The binder covers a patch of β-strands on an NlpE N-terminal domain-containing protein from Sphingomonadaceae. The strands present a largely hydrophobic surface, and the loops around them carry polar side chains and exposed backbone groups. Every structure and outcome here comes from a computational model, so the effects are plausible predictions that have not been measured.

The target sequence is: MIAALLAALLLAPAADPRPPASIDGYPIGGIGRQSLPAKGCAAYLFSTGATRTLVAMAGAEAGTLRIALDGKERDYARASSGTVADLGFAETTRYVAGDTALTLTMTVSRRPDLAQGALVSDATLLVERAGKDGVIMPLAGMIGCAS

The starting design, a helical minibinder of 63 residues, is: MDFDKLSKEQLKTLKLFFEIKQFFGKNGAEEEFYSPEFKEKIKKFKKLAEKYGLDFLIKELEN

Predicted starting complex, target first:
Amino acid sequence: MIAALLAALLLAPAADPRPPASIDGYPIGGIGRQSLPAKGCAAYLFSTGATRTLVAMAGAEAGTLRIALDGKERDYARASSGTVADLGFAETTRYVAGDTALTLTMTVSRRPDLAQGALVSDATLLVERAGKDGVIMPLAGMIGCAS
Amino acid sequence: MDFDKLSKEQLKTLKLFFEIKQFFGKNGAEEEFYSPEFKEKIKKFKKLAEKYGLDFLIKELEN
Repeated sequence: MIAALLAALLLAPAADPRPPASIDGYPIGGIGRQSLPAKGCAAYLFSTGATRTLVAMAGAEAGTLRIALDGKERDYARASSGTVADLGFAETTRYVAGDTALTLTMTVSRRPDLAQGALVSDATLLVERAGKDGVIMPLAGMIGCAS
Repeated sequence: MDFDKLSKEQLKTLKLFFEIKQFFGKNGAEEEFYSPEFKEKIKKFKKLAEKYGLDFLIKELEN
């Protein structure tokens, strides 16, 4: 008759859903919500599987790529890039922090009816860490710019 | 979703998304800064996002 002991478990505080720590078996997870930068453009790159989770944000002016690796969100600084083109991004950019190097490759498509942004129809994120095999994750998304 | 083949309605929805995020970048996301017109823009964005398969953007709107 007092088998309602488990009702207290239903009253546990609802945790905000954290981004998944791993997407599609990658050591790369989701990042939290991202604002547009105050200046310039940012690329917002999503997983391409059954879910569309925000995986990466690259700031053109800041020269950073934000990802969550092993559940830890971090900014990686641009170390080199190809020729910087439209909206402040190169086709391929290398970012580094600590013993980790990231290489982001993006195919950017401008649209006339999207004047302050672009689509990223195809992207890849290569993650290289000391002592570990490299990981390549497919991404897609969009670029948005401050006005 | 296929980001290289967005419909005109999906692109309109994406434009609204960026307009709202631009407002947040300039003014902050506090509701006390929202005009009635801006509140309606957010509602329109959410409705269109759900209708045209861009609902995943709704959670990316908040700061």

The binder meets the target with its N-terminal loop, helix 1, helix 3 and its C-terminal tail. Each candidate is made from the working design, meaning the best so far, and compared with it.

The first candidate is K15N, in helix 1, where the lysine only grazes target D113 and L114. The edit is predicted to strengthen binding and enters the working design. The asparagine hydrogen-bonds to the backbone of target D113 and A115 and rests against L114. A short amide probably suits this loop because it can pair with the main chain without having to immobilize a long, flexible side chain.

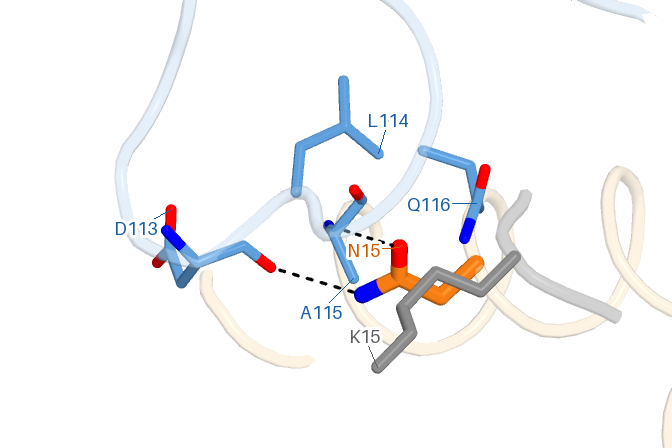
K15N beside target D113, L114, A115 and Q116, with the old side chain in gray, the new one in orange and target residues in blue. Throughout, dashed lines are the polar contacts of just the one model drawn; a bond that most other predictions lack is treated as absent in the text.

Two turns along the helix, Q22R replaces a glutamine that touches target L36 and S147 and hydrogen-bonds to Q116 and the backbone of C145. Binding is predicted to strengthen, so R22 stays. The arginine preserves those hydrogen bonds, adds one to the backbone of target Q116 and lies against A146. Elsewhere, binder L11 meets target L119, while binder K26 loses its bond to target S147. Arginine's reach and multiple donors likely help it bridge these stretches of backbone.

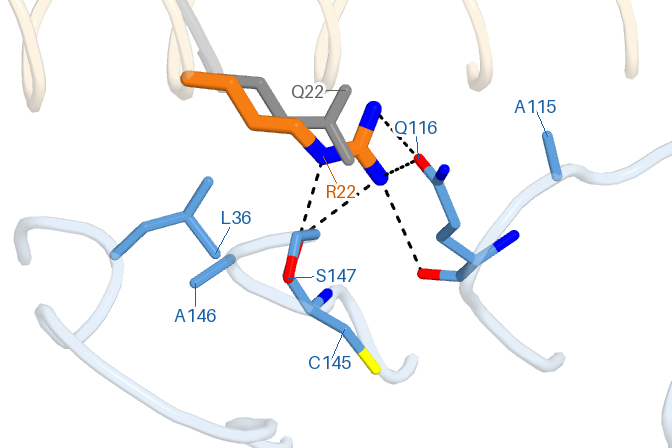
Q22R among target L36, A115, Q116, C145, A146 and S147.

L11I/E60Q/L61V alters both contacting helices. In helix 1, L11 touches target D113 and L119; in helix 3, E60 lies against target F46 and L54, while L61 has no consistent partner. Together the edits are predicted to strengthen binding, and all are carried forward. I11 extends its contacts to target R111 and L114, Q60 turns to target R33 and bonds to the Q34 backbone, and V61 brushes R33. Hydrogen bonds also appear from the binder's L6 backbone to target R111 and from binder N63 to target R33. A better fit at either loop could be responsible, and no single edit can take the credit.

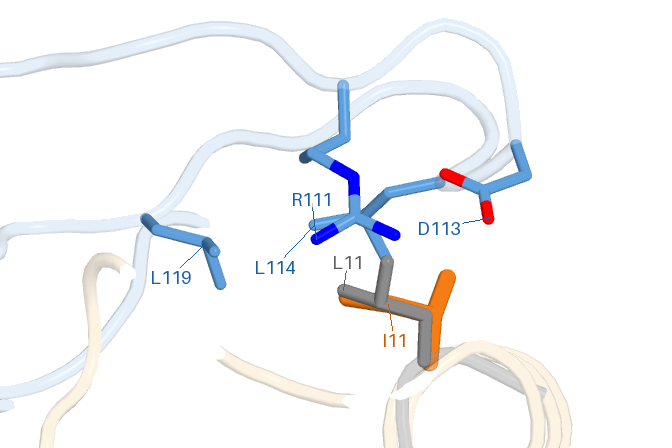
L11I with target R111, D113, L114 and L119.

In R22N/F56W/V61W, the outgoing arginine bonds to the backbone of target C145, the phenylalanine sits against target F46 and R52, and the valine skims target R33. This combination is predicted to weaken binding greatly and is set aside. N22 still finds hydrogen bonds, W56 reaches target M142, and the W61 backbone bonds to target R33. However, binder I11, F18 and L57 lose contact with target L119, Y44 and F46, respectively. The bulky tryptophans may disturb the binder's seating, or the shorter residue at 22 may be the cost.

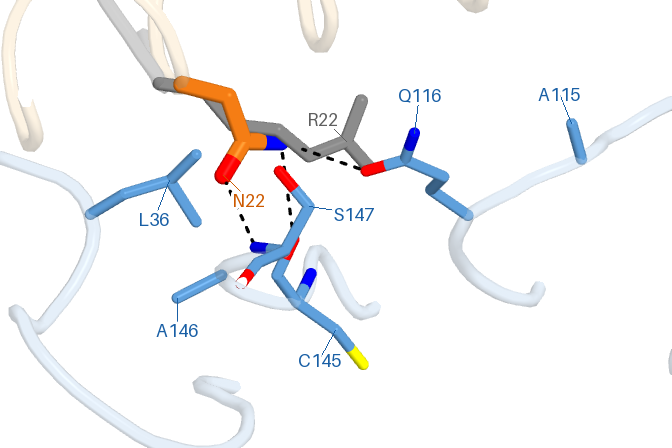
R22N among target L36, A115, Q116, C145, A146 and S147.

D4E lengthens an acidic side chain in the N-terminal loop that rests on target S121. Predicted binding is essentially unchanged, and D4 remains. The glutamate touches the same serine with the same charge, so the extra methylene seems to offer little. A new bond from binder Q60 to the backbone of target G32 brings no evident benefit.

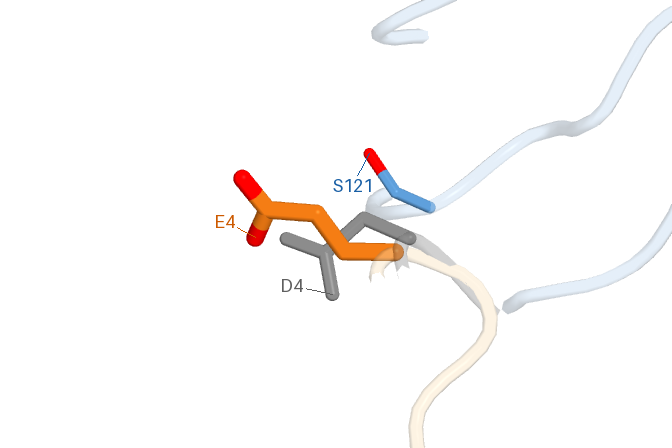
D4E next to target S121.

D4E/K8Q/R22L combines that edit beside target S121 with changes to K8, which lightly touches target D113, and R22, which contacts target L36 and A146 and bonds to the C145 backbone. The set is predicted to weaken binding sharply and is not kept. L22 retains the contacts with L36 and A146, but its side chain cannot hydrogen-bond, and binder L57 parts from target M142. Since D4E alone is neutral and Q8 stays peripheral, losing the arginine is the likeliest cause, though it is not isolated.

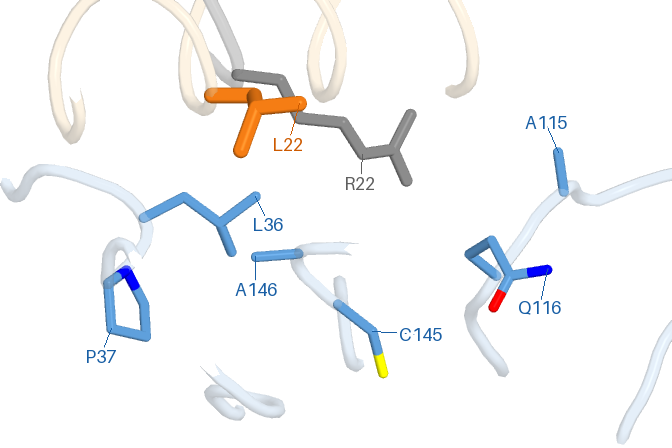
R22L with target L36, P37, A115, Q116, C145 and A146.

L6F puts a ring in place of a loop leucine that leans on target L119 and bonds through its backbone to target R111. The model predicts about the same binding, so the working design keeps L6. Phenylalanine reproduces both interactions. The hydrogen bond belongs to the main chain, and leucine apparently already supplies the hydrophobic surface this spot can use.

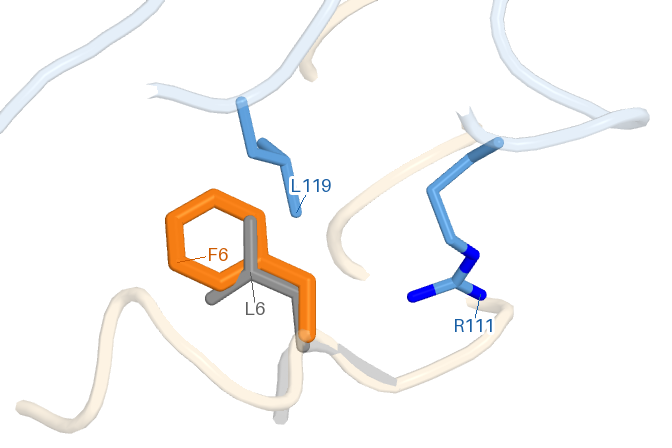
L6F alongside target R111 and L119.

F3G/D4L/L57G replaces F3, which covers target A140, G141 and M142, along with D4 beside target S121 and L57 of helix 3, which contacts target F46 and M142. Binding is predicted to weaken severely, and the candidate is dropped. The model cannot place this binder reliably, so there are no new contacts to interpret. The glycines remove hydrophobic side chains from over the strands, and one may also destabilize helix 3, but the contributions cannot be separated.

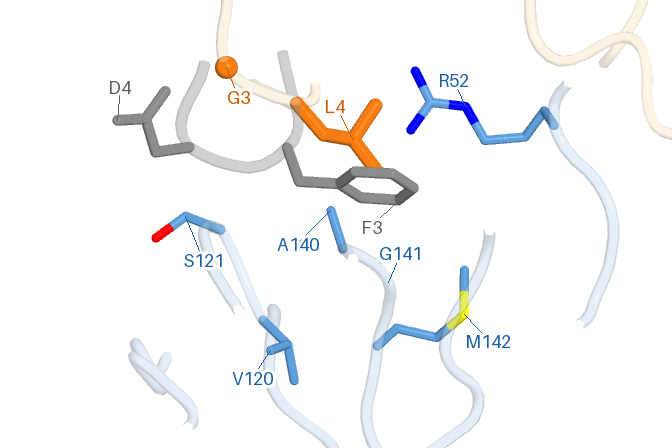
F3G and D4L, with the variant laid onto the earlier design's pose, near target R52, V120, S121, A140, G141 and M142.

In the tail, E62G removes the side chain of a residue whose backbone hydrogen-bonds to target R33. This leaves predicted binding about where it was, and E62 is retained. The glycine makes only a glancing contact with R33, but the backbone of binder K59 now bonds to that arginine, which may compensate.

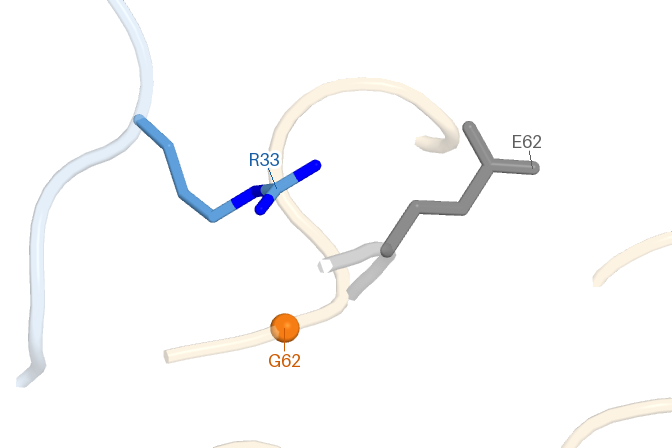
E62G near target R33, with the old binder laid onto the new pose.

F56H/L57Y/Q60N changes the contact face of helix 3. F56 and L57 share target F46 and also reach R52 and M142, respectively, while Q60 lies along target R33 and bonds to the Q34 backbone. These edits are predicted to weaken binding by a wide margin, and none is adopted. No dependable bound arrangement emerges. More polar rings may suit the hydrophobic strands poorly, and asparagine may fall short of the loop, but both ideas rest on chemistry alone.

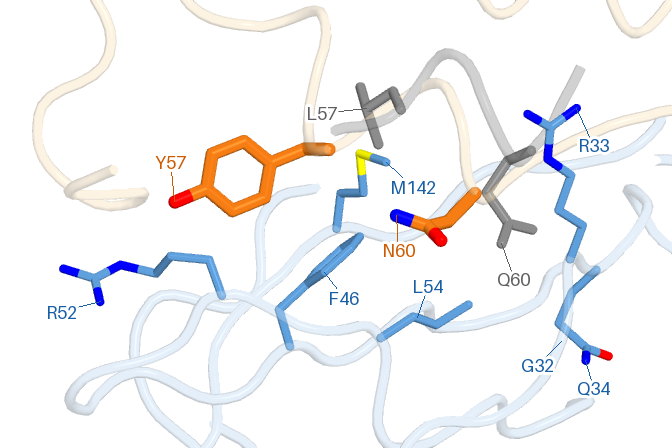
Q60N and L57Y with target G32, R33, Q34, F46, R52, L54 and M142.

E62V returns to the tail glutamate and its backbone bond to target R33, this time with a branched hydrophobic residue. No appreciable change in binding is predicted, and the working design stands. Valine, like glycine, only brushes R33. Taken together, the two suggest that neither the charge at 62 nor that particular bond matters much.

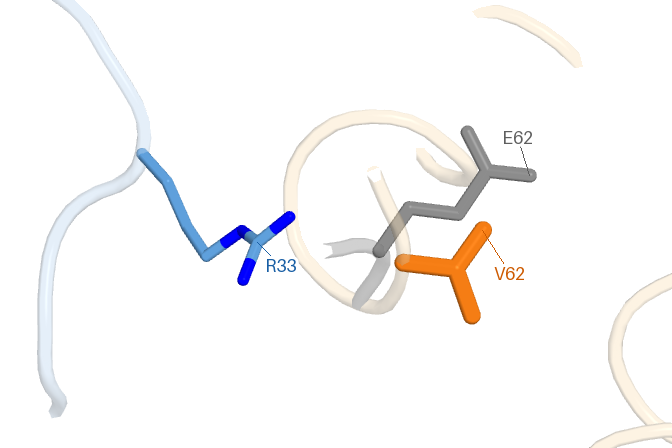
E62V beside target R33.

K8S/L14E/F18D runs along helix 1. K8 grazes target D113, L14 sits loosely near target L114, L119 and M142, and F18 spreads across target Y44, M142, I143 and G144. The candidate is predicted to weaken binding drastically and is discarded. Its position on the target is too uncertain to assign contacts. A reasonable reading is that the aromatic packing is missed and that carboxylates are costly to strip of water against a nonpolar surface.

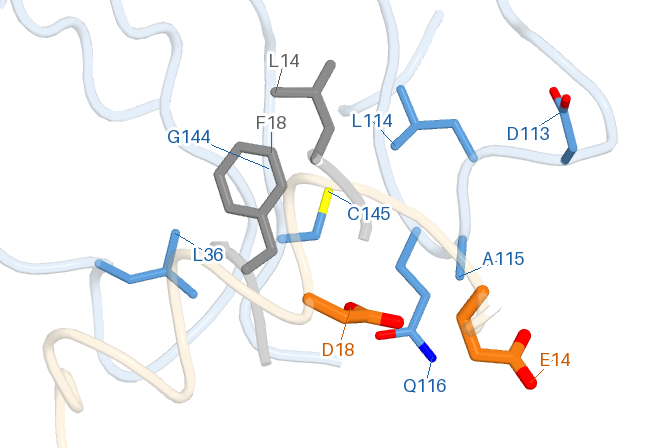
F18D and L14E, with the variant laid onto the earlier design's pose, near target L36, D113, L114, A115, Q116, G144 and C145.

K8P places proline near the start of helix 1, where the lysine has just a faint contact with target D113. Predicted binding holds roughly level, and the edit is not taken up. Proline makes the same faint contact. It is often tolerated in a helix's first turn, where the backbone NH is not needed for helical hydrogen bonds, and that may apply here.

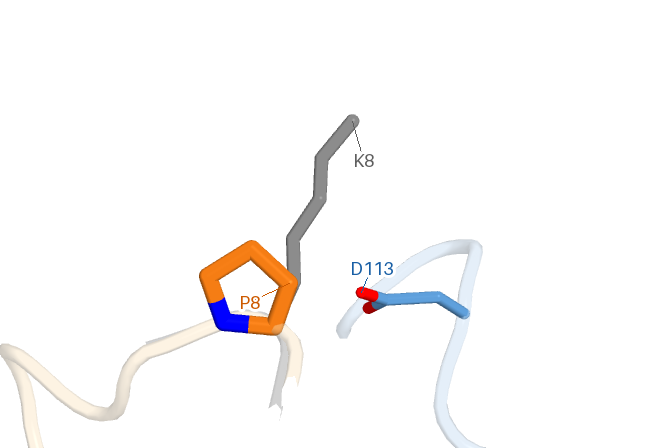
K8P next to target D113.

F56Y adds a hydroxyl to the helix 3 ring that rests against target F46 and R52. It is predicted to weaken binding, so F56 stays. Tyrosine keeps both partners, while binder L57 loses target M142 and binder Q60 gains a bond to the backbone of target G32. The hydroxyl finds no hydrogen-bond partner on the target, so it may be partly buried without compensation or may nudge the helix.

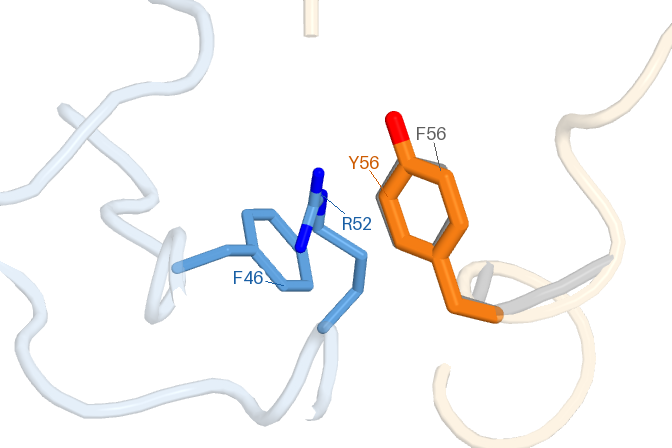
F56Y against target F46 and R52.

K21Q changes a helix 1 lysine that bonds to the backbone of target Q34 and touches L36. The substitution is predicted to strengthen binding and joins the working design. Glutamine bonds instead to the backbone of target L36 and to Y44, nestling against both. Binder F17 gains target Y44 and M142, and binder F18 gains target L114, although binder I11 and R22 lose target L119 and L36, respectively. An amide can both donate and accept hydrogen bonds, which probably lets it link loop and strand while the nearby rings settle in.

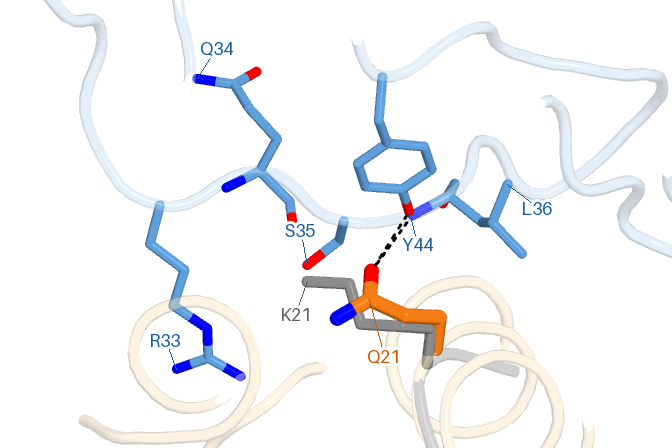
K21Q among target R33, Q34, S35, L36 and Y44.

Q60K introduces a positive charge where the glutamine lies along target R33 and bonds to the Q34 backbone. Binding is predicted to weaken, and Q60 is kept. The lysine gives up both interactions and touches target L54, and binder N63 loses its bond to target R33. Repulsion from that arginine, together with the missing amide, is a plausible explanation.

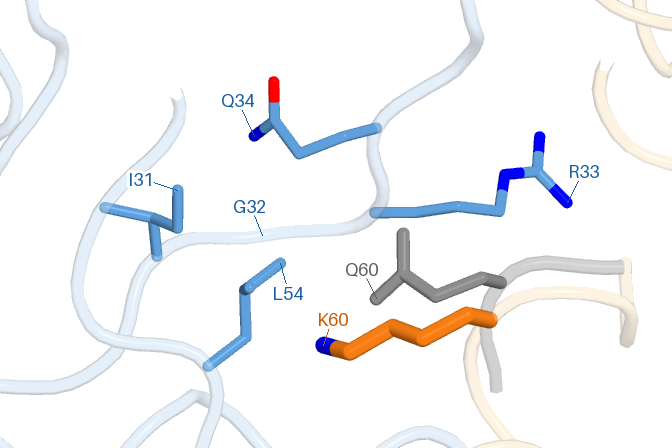
Q60K with target I31, G32, R33, Q34 and L54.

L57V shortens the helix 3 side chain that spans target F46 and M142. The prediction is for much the same binding, so L57 remains. Valine holds F46 but no longer reaches M142, and the bond from binder N63 to target R33 disappears. Both contacts therefore look dispensable here, which cautions against blaming their loss alone for the results of F56Y and Q60K.

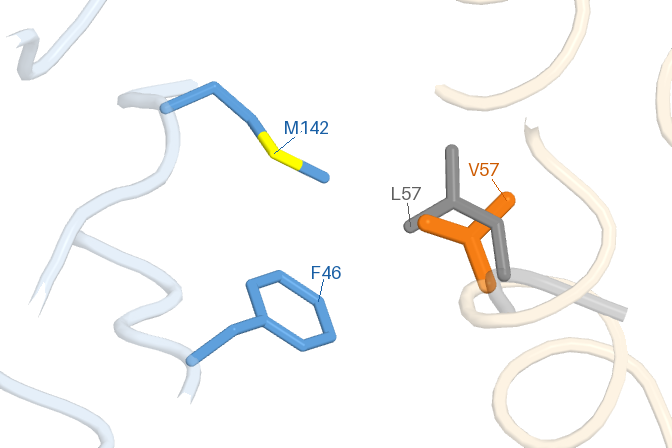
L57V beside target F46 and M142.

L14E/F18L/Q60M replaces L14, in light contact with target L114, L119 and M142; F18, seated on target Y44, L114 and M142 through G144; and Q60, at target R33 and Q34. It is predicted to weaken binding greatly and is not carried forward. L18 retains only target G144, and E14 brings a charge against target M142. M60 touches target R33, Q34, Y44 and L54 but lacks the hydrogen bond. Any of these could contribute, although both candidates that combine L14E with loss of the F18 ring fare very poorly.

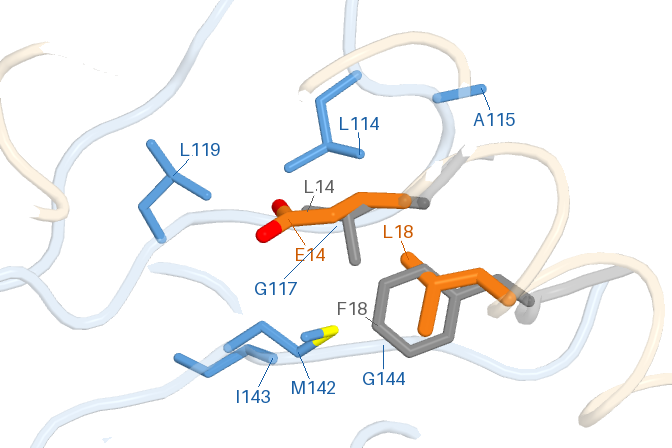
F18L and L14E with target L114, A115, G117, L119, M142, I143 and G144.

The best design of the series carries L11I/K15N/K21Q/Q22R/E60Q/L61V, which together are predicted to strengthen binding greatly over the start, and its interface is modelled with confidence.

Its sequence is: MDFDKLSKEQIKTLNLFFEIQRFFGKNGAEEEFYSPEFKEKIKKFKKLAEKYGLDFLIKQVEN

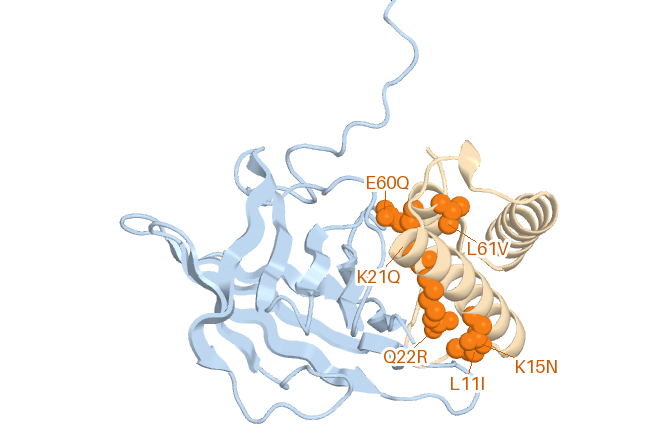
The whole final complex, with the target in pale blue, the binder in pale orange and the side chains that differ from the start as orange spheres.

Against this target, the predictions favor a hydrophobic center bordered by hydrogen bonds to loop backbone. In the center, binder F17 and F18 cover target Y44 and M142, binder F3 lies over target A140 and G141, and binder F56 and L57 meet target F46. Phenylalanine is preferred to tyrosine at 56, while leucine or valine serves at 57. The case for F3, F18 and an uncharged residue at 14 comes from combined edits, as does that for isoleucine at 11.

Around the border, the favored binder residues are asparagine at 15 for the backbone of target D113 and A115, glutamine at 21 for target L36 and Y44, arginine at 22 for the backbone of target A115, Q116 and C145, and glutamine at 60 for the backbone of target Q34. Binder positions 4, 6, 8 and 62 tolerate the single edits tried without gaining from them. The predictions argue against lysine at 60 and, less directly, against acids or glycines facing the hydrophobic strands, oversized rings on helix 3, and short or nonpolar replacements for R22.